# A minibinder against a polyketide cyclase/dehydrase

The target was a polyketide cyclase/dehydrase from Nocardiaceae.

Target sequence: MAKTLRTDESVVINRPLPEVFEYFTDPVHALEWGTNISEYKMLSGAPDQVGSVASLDARVAGAKVHATEEITAYEKNKRIGFASRESKIGYTRELDFDSDGDGATKVTFLQEGETGSGLFKFADAIVQKLYARDVRGNLENAKEILENPNG

Starting binder sequence: LFPPMAALEPEQQLASLLYMYKMVYQMYRDAVSNGDDEDDIKEFEQDLKELVKAIDIVKKIIEEQKANQ

The predicted pose of the binder on its target:
């Protein structure tokens, strides 16, 4: 029986929600804030179109991971969702954007992935812990970039 | 975005487990050196113990696979 592990990280960015949303959802910026990602590219469709497909390469817990994912939801200035495609490893990922007062945006990164049961369940939990640290760092990278545009 | 450990080949499982041991061990050493909370230090110790068990099991699987050639 497959189980899921959940990564739930958030950051408050002191920039307007439409600006933050456009930054996170434009593939041109993916490697700027996602430092564990070595490649991200659209294979079909567009980055704001449900049904579009992208590929990515990343390093997680010492393993090089390649994934193909489909955009499953897009609500401008609210959220973007993805699901794995053509993979033995099922996962979903979502970025949610909420106003956090005047001029600030709360960005939430949610990812759920299938894990095995039995012997390696503990090891998958460690992978999740290490991945969560990467995700938090990536969100903080985006925050630094957005809040300091003149560098 | 991570494969479950069970979906990896044994050699890949071992490489990832050894990497995890290195990272958790480093966090453990840093926590001890910084005088972090005792409960956090104990959690690292438990993680390291479980990683050793998993590493030993995967090594045996690899040895058994080689013996069948």

Every structure and effect described here came from computational prediction, and none was measured.

## Contacts along the binder's two helices

Round 1 tested E43R in the binder's second helix, where Glu43 formed a salt bridge with the target's Lys129. With E43R in place, predicted binding was stronger than for the starting design, and this variant became the current lead. Arg43 put a positive charge near Lys129, which would ordinarily be unfavorable, while the binder's Met20 gained contact with the target's Ala123. The contacts did not readily explain the improvement, but the salt bridge seemed dispensable.

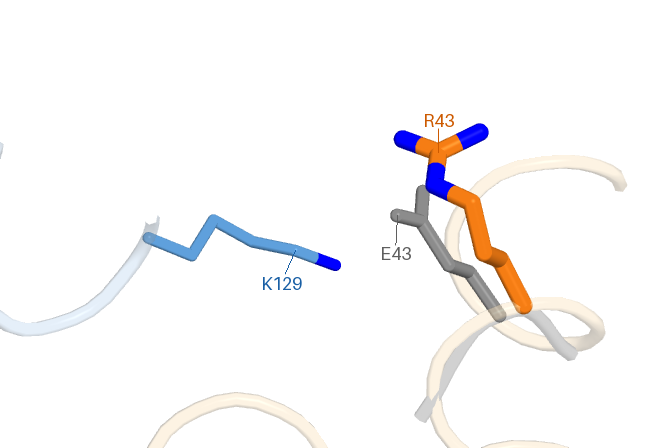
E43R beside the target's Lys129, with the old side chain in gray, the new one in orange and target residues in blue. Throughout, dashed lines are the polar contacts of just the one model drawn; some don't hold up in repeat predictions, and the text doesn't count them.

Round 2 made Y19E in the first helix, where Tyr19 lay against the target's Ala61, Gly62 and Leu130. In the presence of Y19E, predicted binding appeared greatly diminished. No reliable bound arrangement emerged. A broad ring can cover such small or nonpolar residues, whereas a shorter, charged glutamate probably suited them poorly.

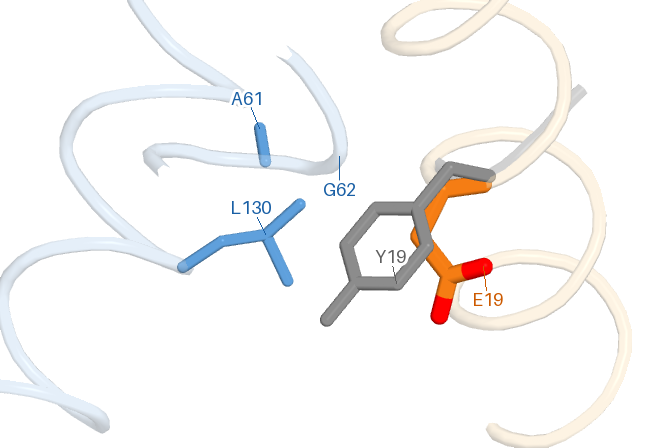
Y19E with the target's Ala61, Gly62 and Leu130.

Round 3 introduced Q13T, also in the first helix, at a glutamine that only grazed the target's Phe120. Where Q13T was made, the binder's computed affinity slipped. Thr13 made similarly faint contact, but the binder's Met5 lost its backbone hydrogen bond to the target's Asp124. The branched threonine may have disturbed the seating of the binder's N-terminal loop.

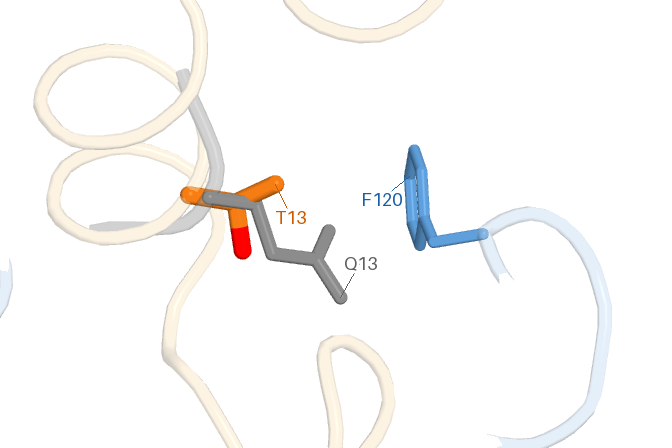
Q13T near the target's Phe120.

## The target's Ile126 surface and Ala61 loop

Round 4 tried L51W in the second helix, where Leu51 rested on the target's Phe122 and Ile126. Recognition of the target was predicted to deteriorate should L51W be made. Trp51 kept both partners and reached Ala123 too. However, the binder's Met20 traded the target's Ala123 for Ala61, and the binder's Ala54 left Phe120. The large ring probably crowded its neighbors out of position.

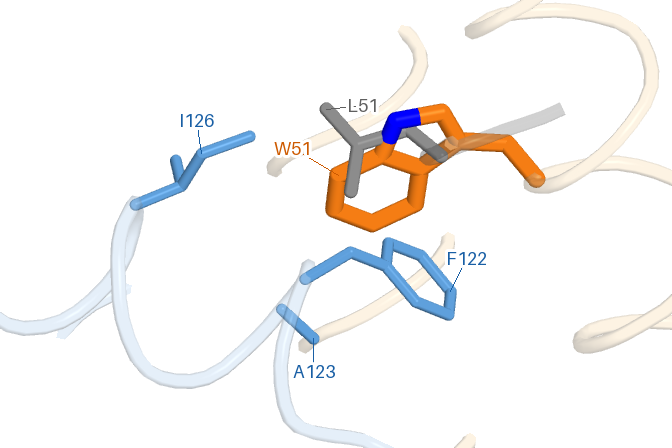
L51W with the target's Phe122, Ala123 and Ile126.

Round 5 made S16I in the first helix, where Ser16 hydrogen-bonded to the backbone of the target's Ala61. Carrying S16I, the binder formed a weaker modelled interaction than the current lead did. Ile16 touched the target's Ala63 but had no hydroxyl to offer. Nonpolar contact apparently could not replace a small hydrogen-bonding group beside this loop.

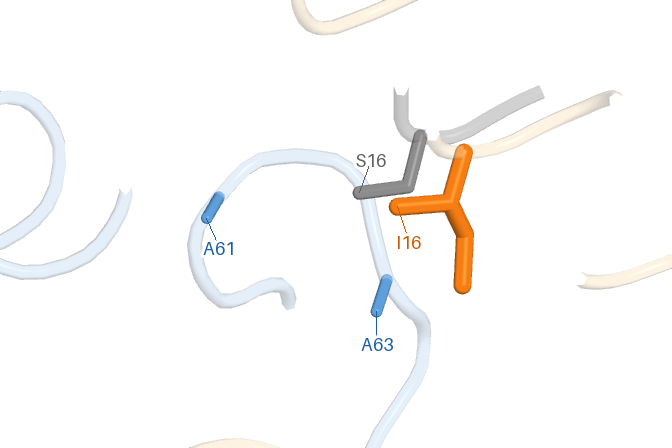
S16I beside the target's Ala61 and Ala63.

Round 6 placed D47P in the second helix, where Asp47 leaned on the target's Ile126. The predicted consequence of D47P was weakened binding. Pro47 met the target's Phe122 instead, while the binder's Leu51 lost Phe122 and its Ala54 lost both Phe120 and Phe122. Proline cannot donate a backbone hydrogen bond, so it may have distorted the helix that presented these residues.

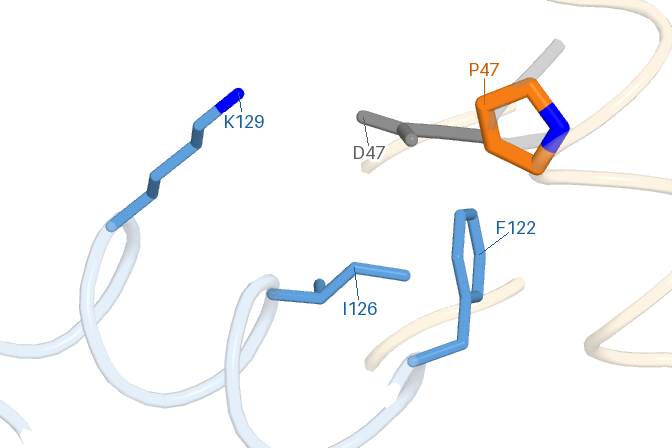
D47P with the target's Phe122, Ile126 and Lys129.

Round 7 tested M20N in the first helix, where Met20 reached the target's Ala123, Ile126 and Val127. With M20N in place, predicted binding was much weaker than for the current lead. The complex could not be modelled with confidence, leaving no new contacts to interpret. Asparagine may have been too short, holding its amide where methionine had offered a nonpolar stretch of chain.

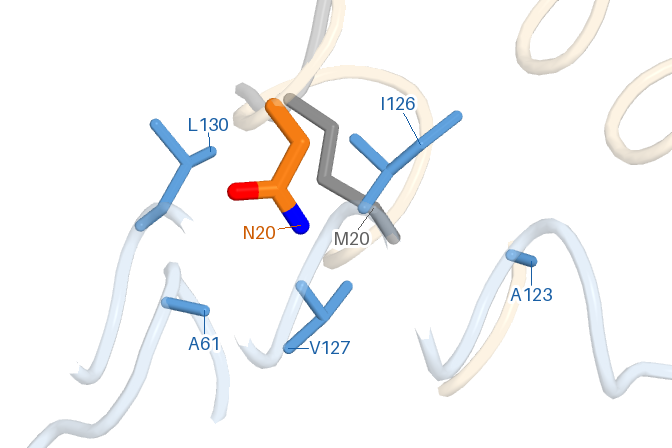
M20N with the target's Ala61, Ala123, Ile126, Val127 and Leu130.

Round 8 returned to the binder's Ser16 and its hydrogen bond to the target's Ala61 backbone, this time with S16D. In the presence of S16D, computed binding appeared sharply diminished, and the binder's placement was uncertain. Aspartate normally cannot donate a hydrogen bond, and its charge may have been unwelcome near backbone carbonyls. Both replacements at this position thus pointed to the value of serine's small hydroxyl group.

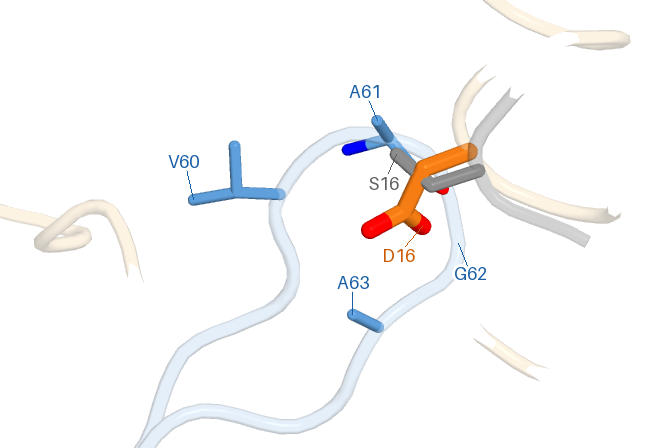
S16D beside the target's Val60, Ala61, Gly62 and Ala63.

## Around the target's Phe122, Leu130 and Phe120

Round 9 introduced E50N in the second helix, where Glu50 lay against the target's Phe122. Where E50N was made, predicted affinity climbed, and the design with E43R/E50N became the current lead. Asn50 touched the same ring, so no new partner accounted for the gain. A neutral amide may have been easier than a carboxylate to shield from water beside an aromatic side chain.

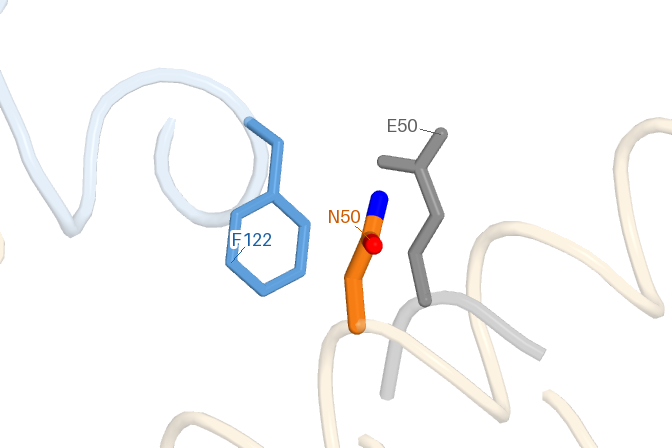
E50N against the target's Phe122.

Round 10 repeated Y19E on the new lead, in which Tyr19 still covered the target's Ala61, Gly62 and Leu130. Recognition was expected to deteriorate severely should this replacement be made. This time the contacts could be read: Glu19 kept Ala61 and Gly62 but missed Leu130, and the binder's Met20 lost the target's Ala123. Tyrosine's value probably lay in spanning the target's loop and helix with one uncharged ring.

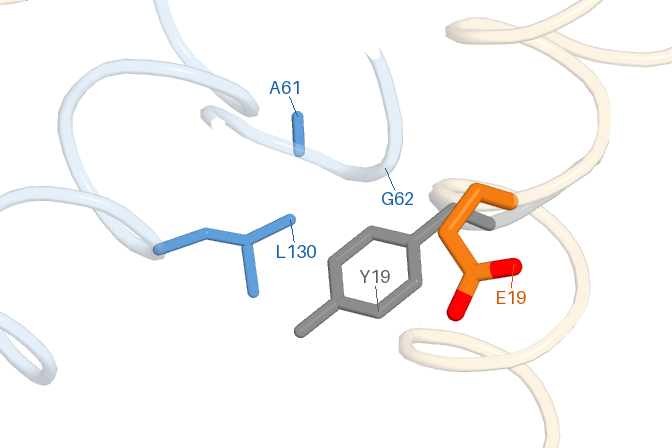
Y19E in the E43R/E50N design, with the target's Ala61, Gly62 and Leu130.

Round 11 tried V58L farther along the second helix, where Val58 contacted the target's Phe120. Carrying V58L, the binder made a weaker predicted interaction than the current lead. Leu58 touched that same residue, and the contacts offered no clear explanation. The more compact valine may simply have fitted the space better.

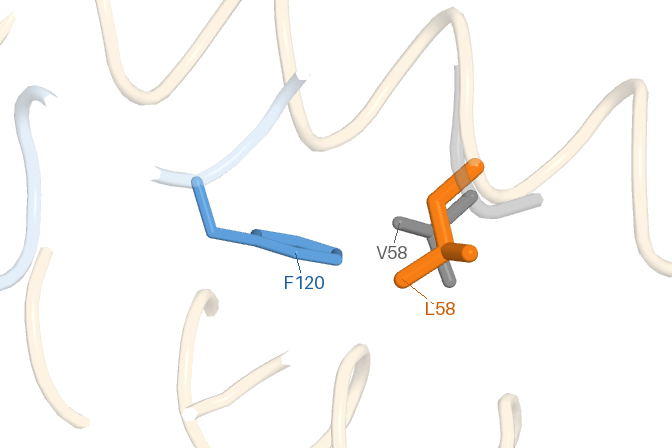
V58L against the target's Phe120.

## The N-terminal loop and the helices that follow it

Round 12 made P4V in the binder's N-terminal loop, where Pro4 sat against the target's Thr115. The computed consequence of P4V was weakened binding. Val4 moved to the target's Ile89 and Asp124. The binder's Leu1 gained backbone hydrogen bonds to Glu69 and Tyr91, but its Phe2 exchanged Val127 and Tyr131 for Ile89, and its Pro3 lost Val65. Without proline's constraint, the loop apparently settled into a less favorable arrangement.

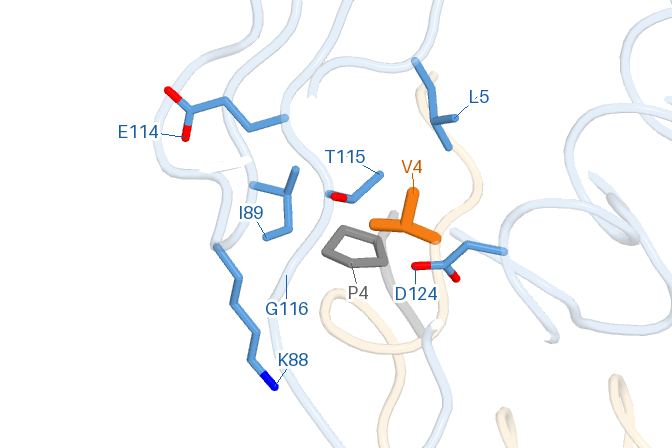
P4V with the target's Leu5, Lys88, Ile89, Glu114, Thr115, Gly116 and Asp124.

Round 13 tested M20Q, again changing the first-helix methionine that touched the target's Ala123, Ile126 and Val127. With M20Q in place, predicted binding was stronger than for the current lead, and the replacement was carried forward with E43R/E50N. Gln20 retained only Ile126, while the binder's Phe2 gained the target's Gly113. Fewer partners at position 20 did not explain the gain. The contrast with asparagine suggested that length mattered: glutamine's extra methylene might rest on Ile126 while letting the amide reach water.

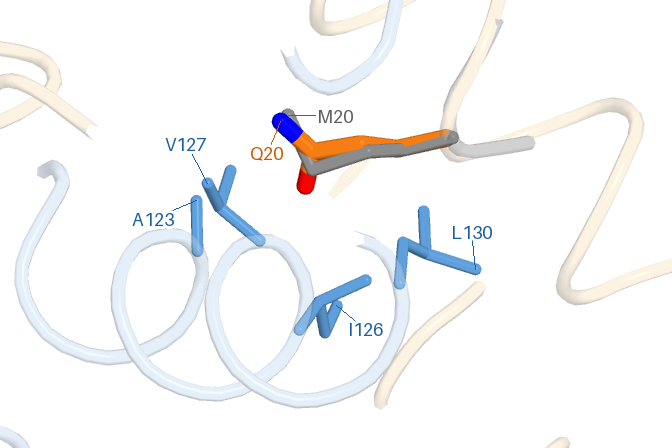
M20Q with the target's Ala123, Ile126, Val127 and Leu130.

Round 14 revisited the binder's Leu51, still on the target's Phe122 and Ile126, with L51F. In the presence of L51F, modelled binding appeared diminished. Phe51 kept both contacts, and the binder's Leu17 settled against the target's Phe120, but its Met5 lost Ala123. As with tryptophan, an aromatic ring seemed to shift the surrounding packing in a space better suited to leucine.

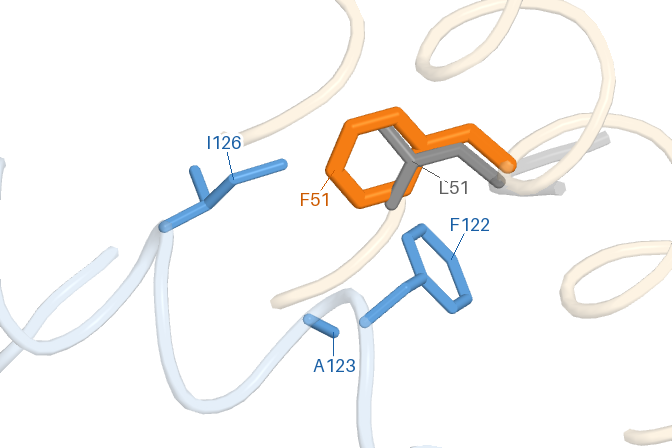
L51F with the target's Phe122, Ala123 and Ile126.

Round 15 introduced I57V in the second helix, where Ile57 met the target's Leu119. Where I57V was made, predicted affinity was essentially preserved, and the current lead stayed unchanged. Val57 still reached Leu119, suggesting that isoleucine's additional carbon contributed little there.

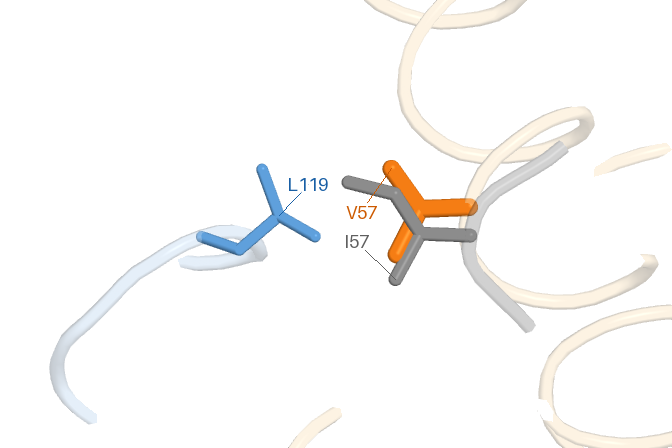
I57V against the target's Leu119.

Round 16 tried L17I in the first helix, where Leu17 only brushed the target's Phe120 and Ala123. Recognition was predicted to deteriorate greatly should L17I be made. Ile17 kept a faint contact with Phe120 alone, and the binder's Phe2 lost the target's Gly113. These small changes hardly explained so large an effect. Branching next to the backbone may have upset the binder's own packing.

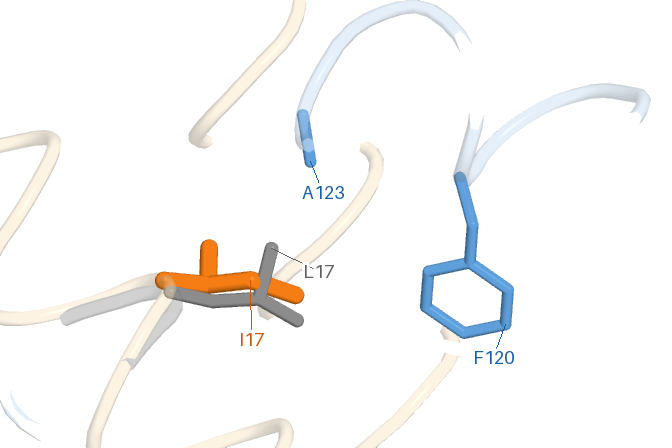
L17I near the target's Phe120 and Ala123.

Round 17 made D47Y at the second-helix aspartate that contacted the target's Ile126. Carrying D47Y, the binder formed a weaker computed interaction than the current lead. Tyr47 stayed on Ile126, and the binder's Met5 and Gln12 gained packing against the target's Asp124 and Lys64, respectively. However, the binder's Ala54 lost Phe122, as it had with proline at position 47. Both replacements may have unseated this stretch of helix.

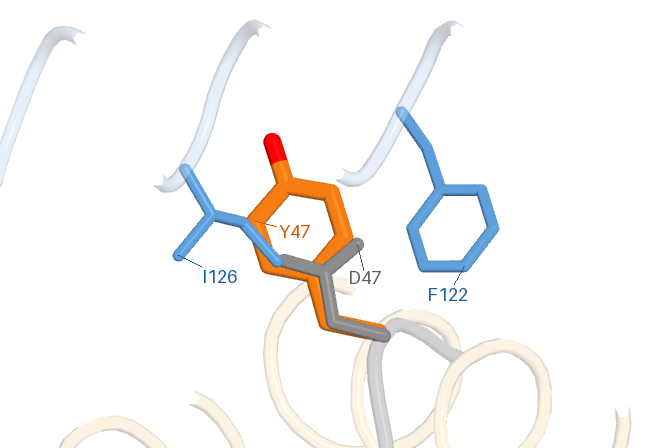
D47Y with the target's Phe122 and Ile126.

## The binder's loop at positions 4 and 8

Round 18 tested P4L, with the binder's Pro4 now touching the target's Glu114 and Thr115. The predicted consequence of P4L was weakened binding. Leu4 kept both and added Ile89. The binder's Pro3 left Ile89 for Val60 and Val127, and its Leu8 gained Ala63, while its Phe2 lost Gly113 and its Met5 lost Ala123. As with valine, removing proline's ring seemed to rearrange the loop, and the added contacts did not compensate.

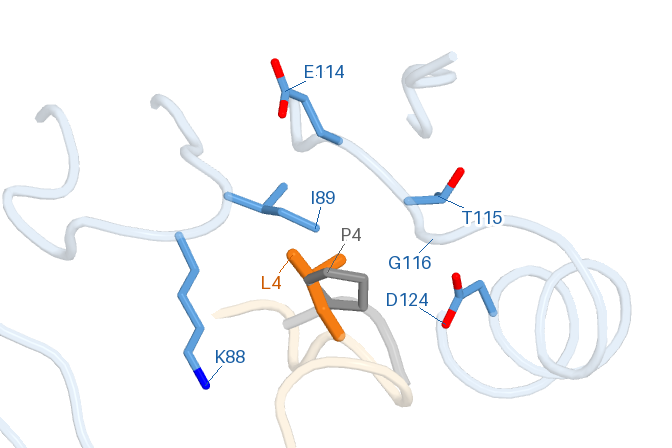
P4L with the target's Lys88, Ile89, Glu114, Thr115, Gly116 and Asp124.

Round 19 introduced L8F in the same loop, where Leu8 made only glancing contact with the target's Ala63 and Val65. With L8F in place, predicted binding was far weaker than for the current lead. Phe8 packed more fully against both residues, so lost contacts did not explain the result. The rigid ring may have strained the loop.

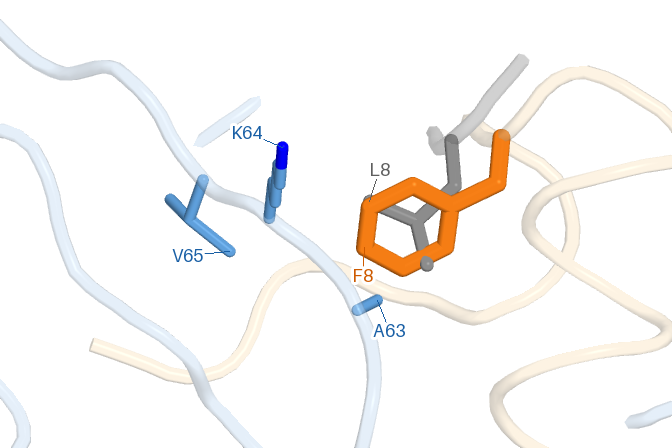
L8F beside the target's Ala63, Lys64 and Val65.

## The complex as a whole

The best design carried M20Q/E43R/E50N. Its predicted binding was far stronger than that of the starting design, and its interface was modelled with confidence.

Final binder sequence: LFPPMAALEPEQQLASLLYQYKMVYQMYRDAVSNGDDEDDIKRFEQDLKNLVKAIDIVKKIIEEQKANQ

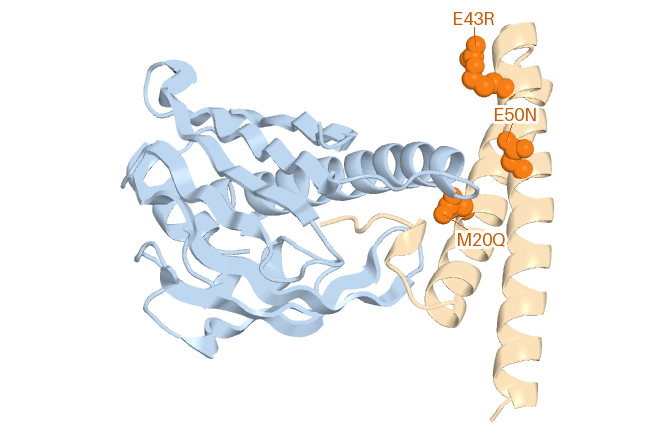
The whole final complex, with the target in pale blue, the binder in pale orange and the side chains that differ from the start as orange spheres.

## What the target asked of a binder

The predictions favored a largely nonpolar N-terminal loop with proline at position 4. The binder's Leu1 packed among the target's Leu56, Val60, Val65 and Tyr91, its Phe2 reached Val127 and Tyr131, and its Met5 made a backbone hydrogen bond to Asp124. These three residues were never replaced, so only their modelled contacts spoke for them.

On the first helix, the predictions favored a small hydroxyl at position 16 for the target's Ala61 backbone and tyrosine at 19 across Ala61, Gly62 and Leu130. At position 20, against Ile126, they preferred glutamine to methionine, and both to the shorter asparagine.

On the second helix, they favored modest nonpolar side chains facing the target's Leu119, Phe120, Phe122 and Ile126: leucine at 51, valine at 58, and isoleucine or valine at 57. Neutral asparagine was preferred to glutamate at 50, aspartate to proline or tyrosine at 47, and arginine to glutamate at 43, despite the target's nearby Lys129.

The predictions argued against negative charge at binder positions 16 and 19, aromatic bulk at 8, 47 and 51, and branching next to the backbone at 13, 16 and 17. Even the lightly touching Leu8, Gln13 and Leu17 were best retained. Added contacts often accompanied weaker predicted binding, so the computed results favored side chains that fitted their space over those that merely touched more of the target.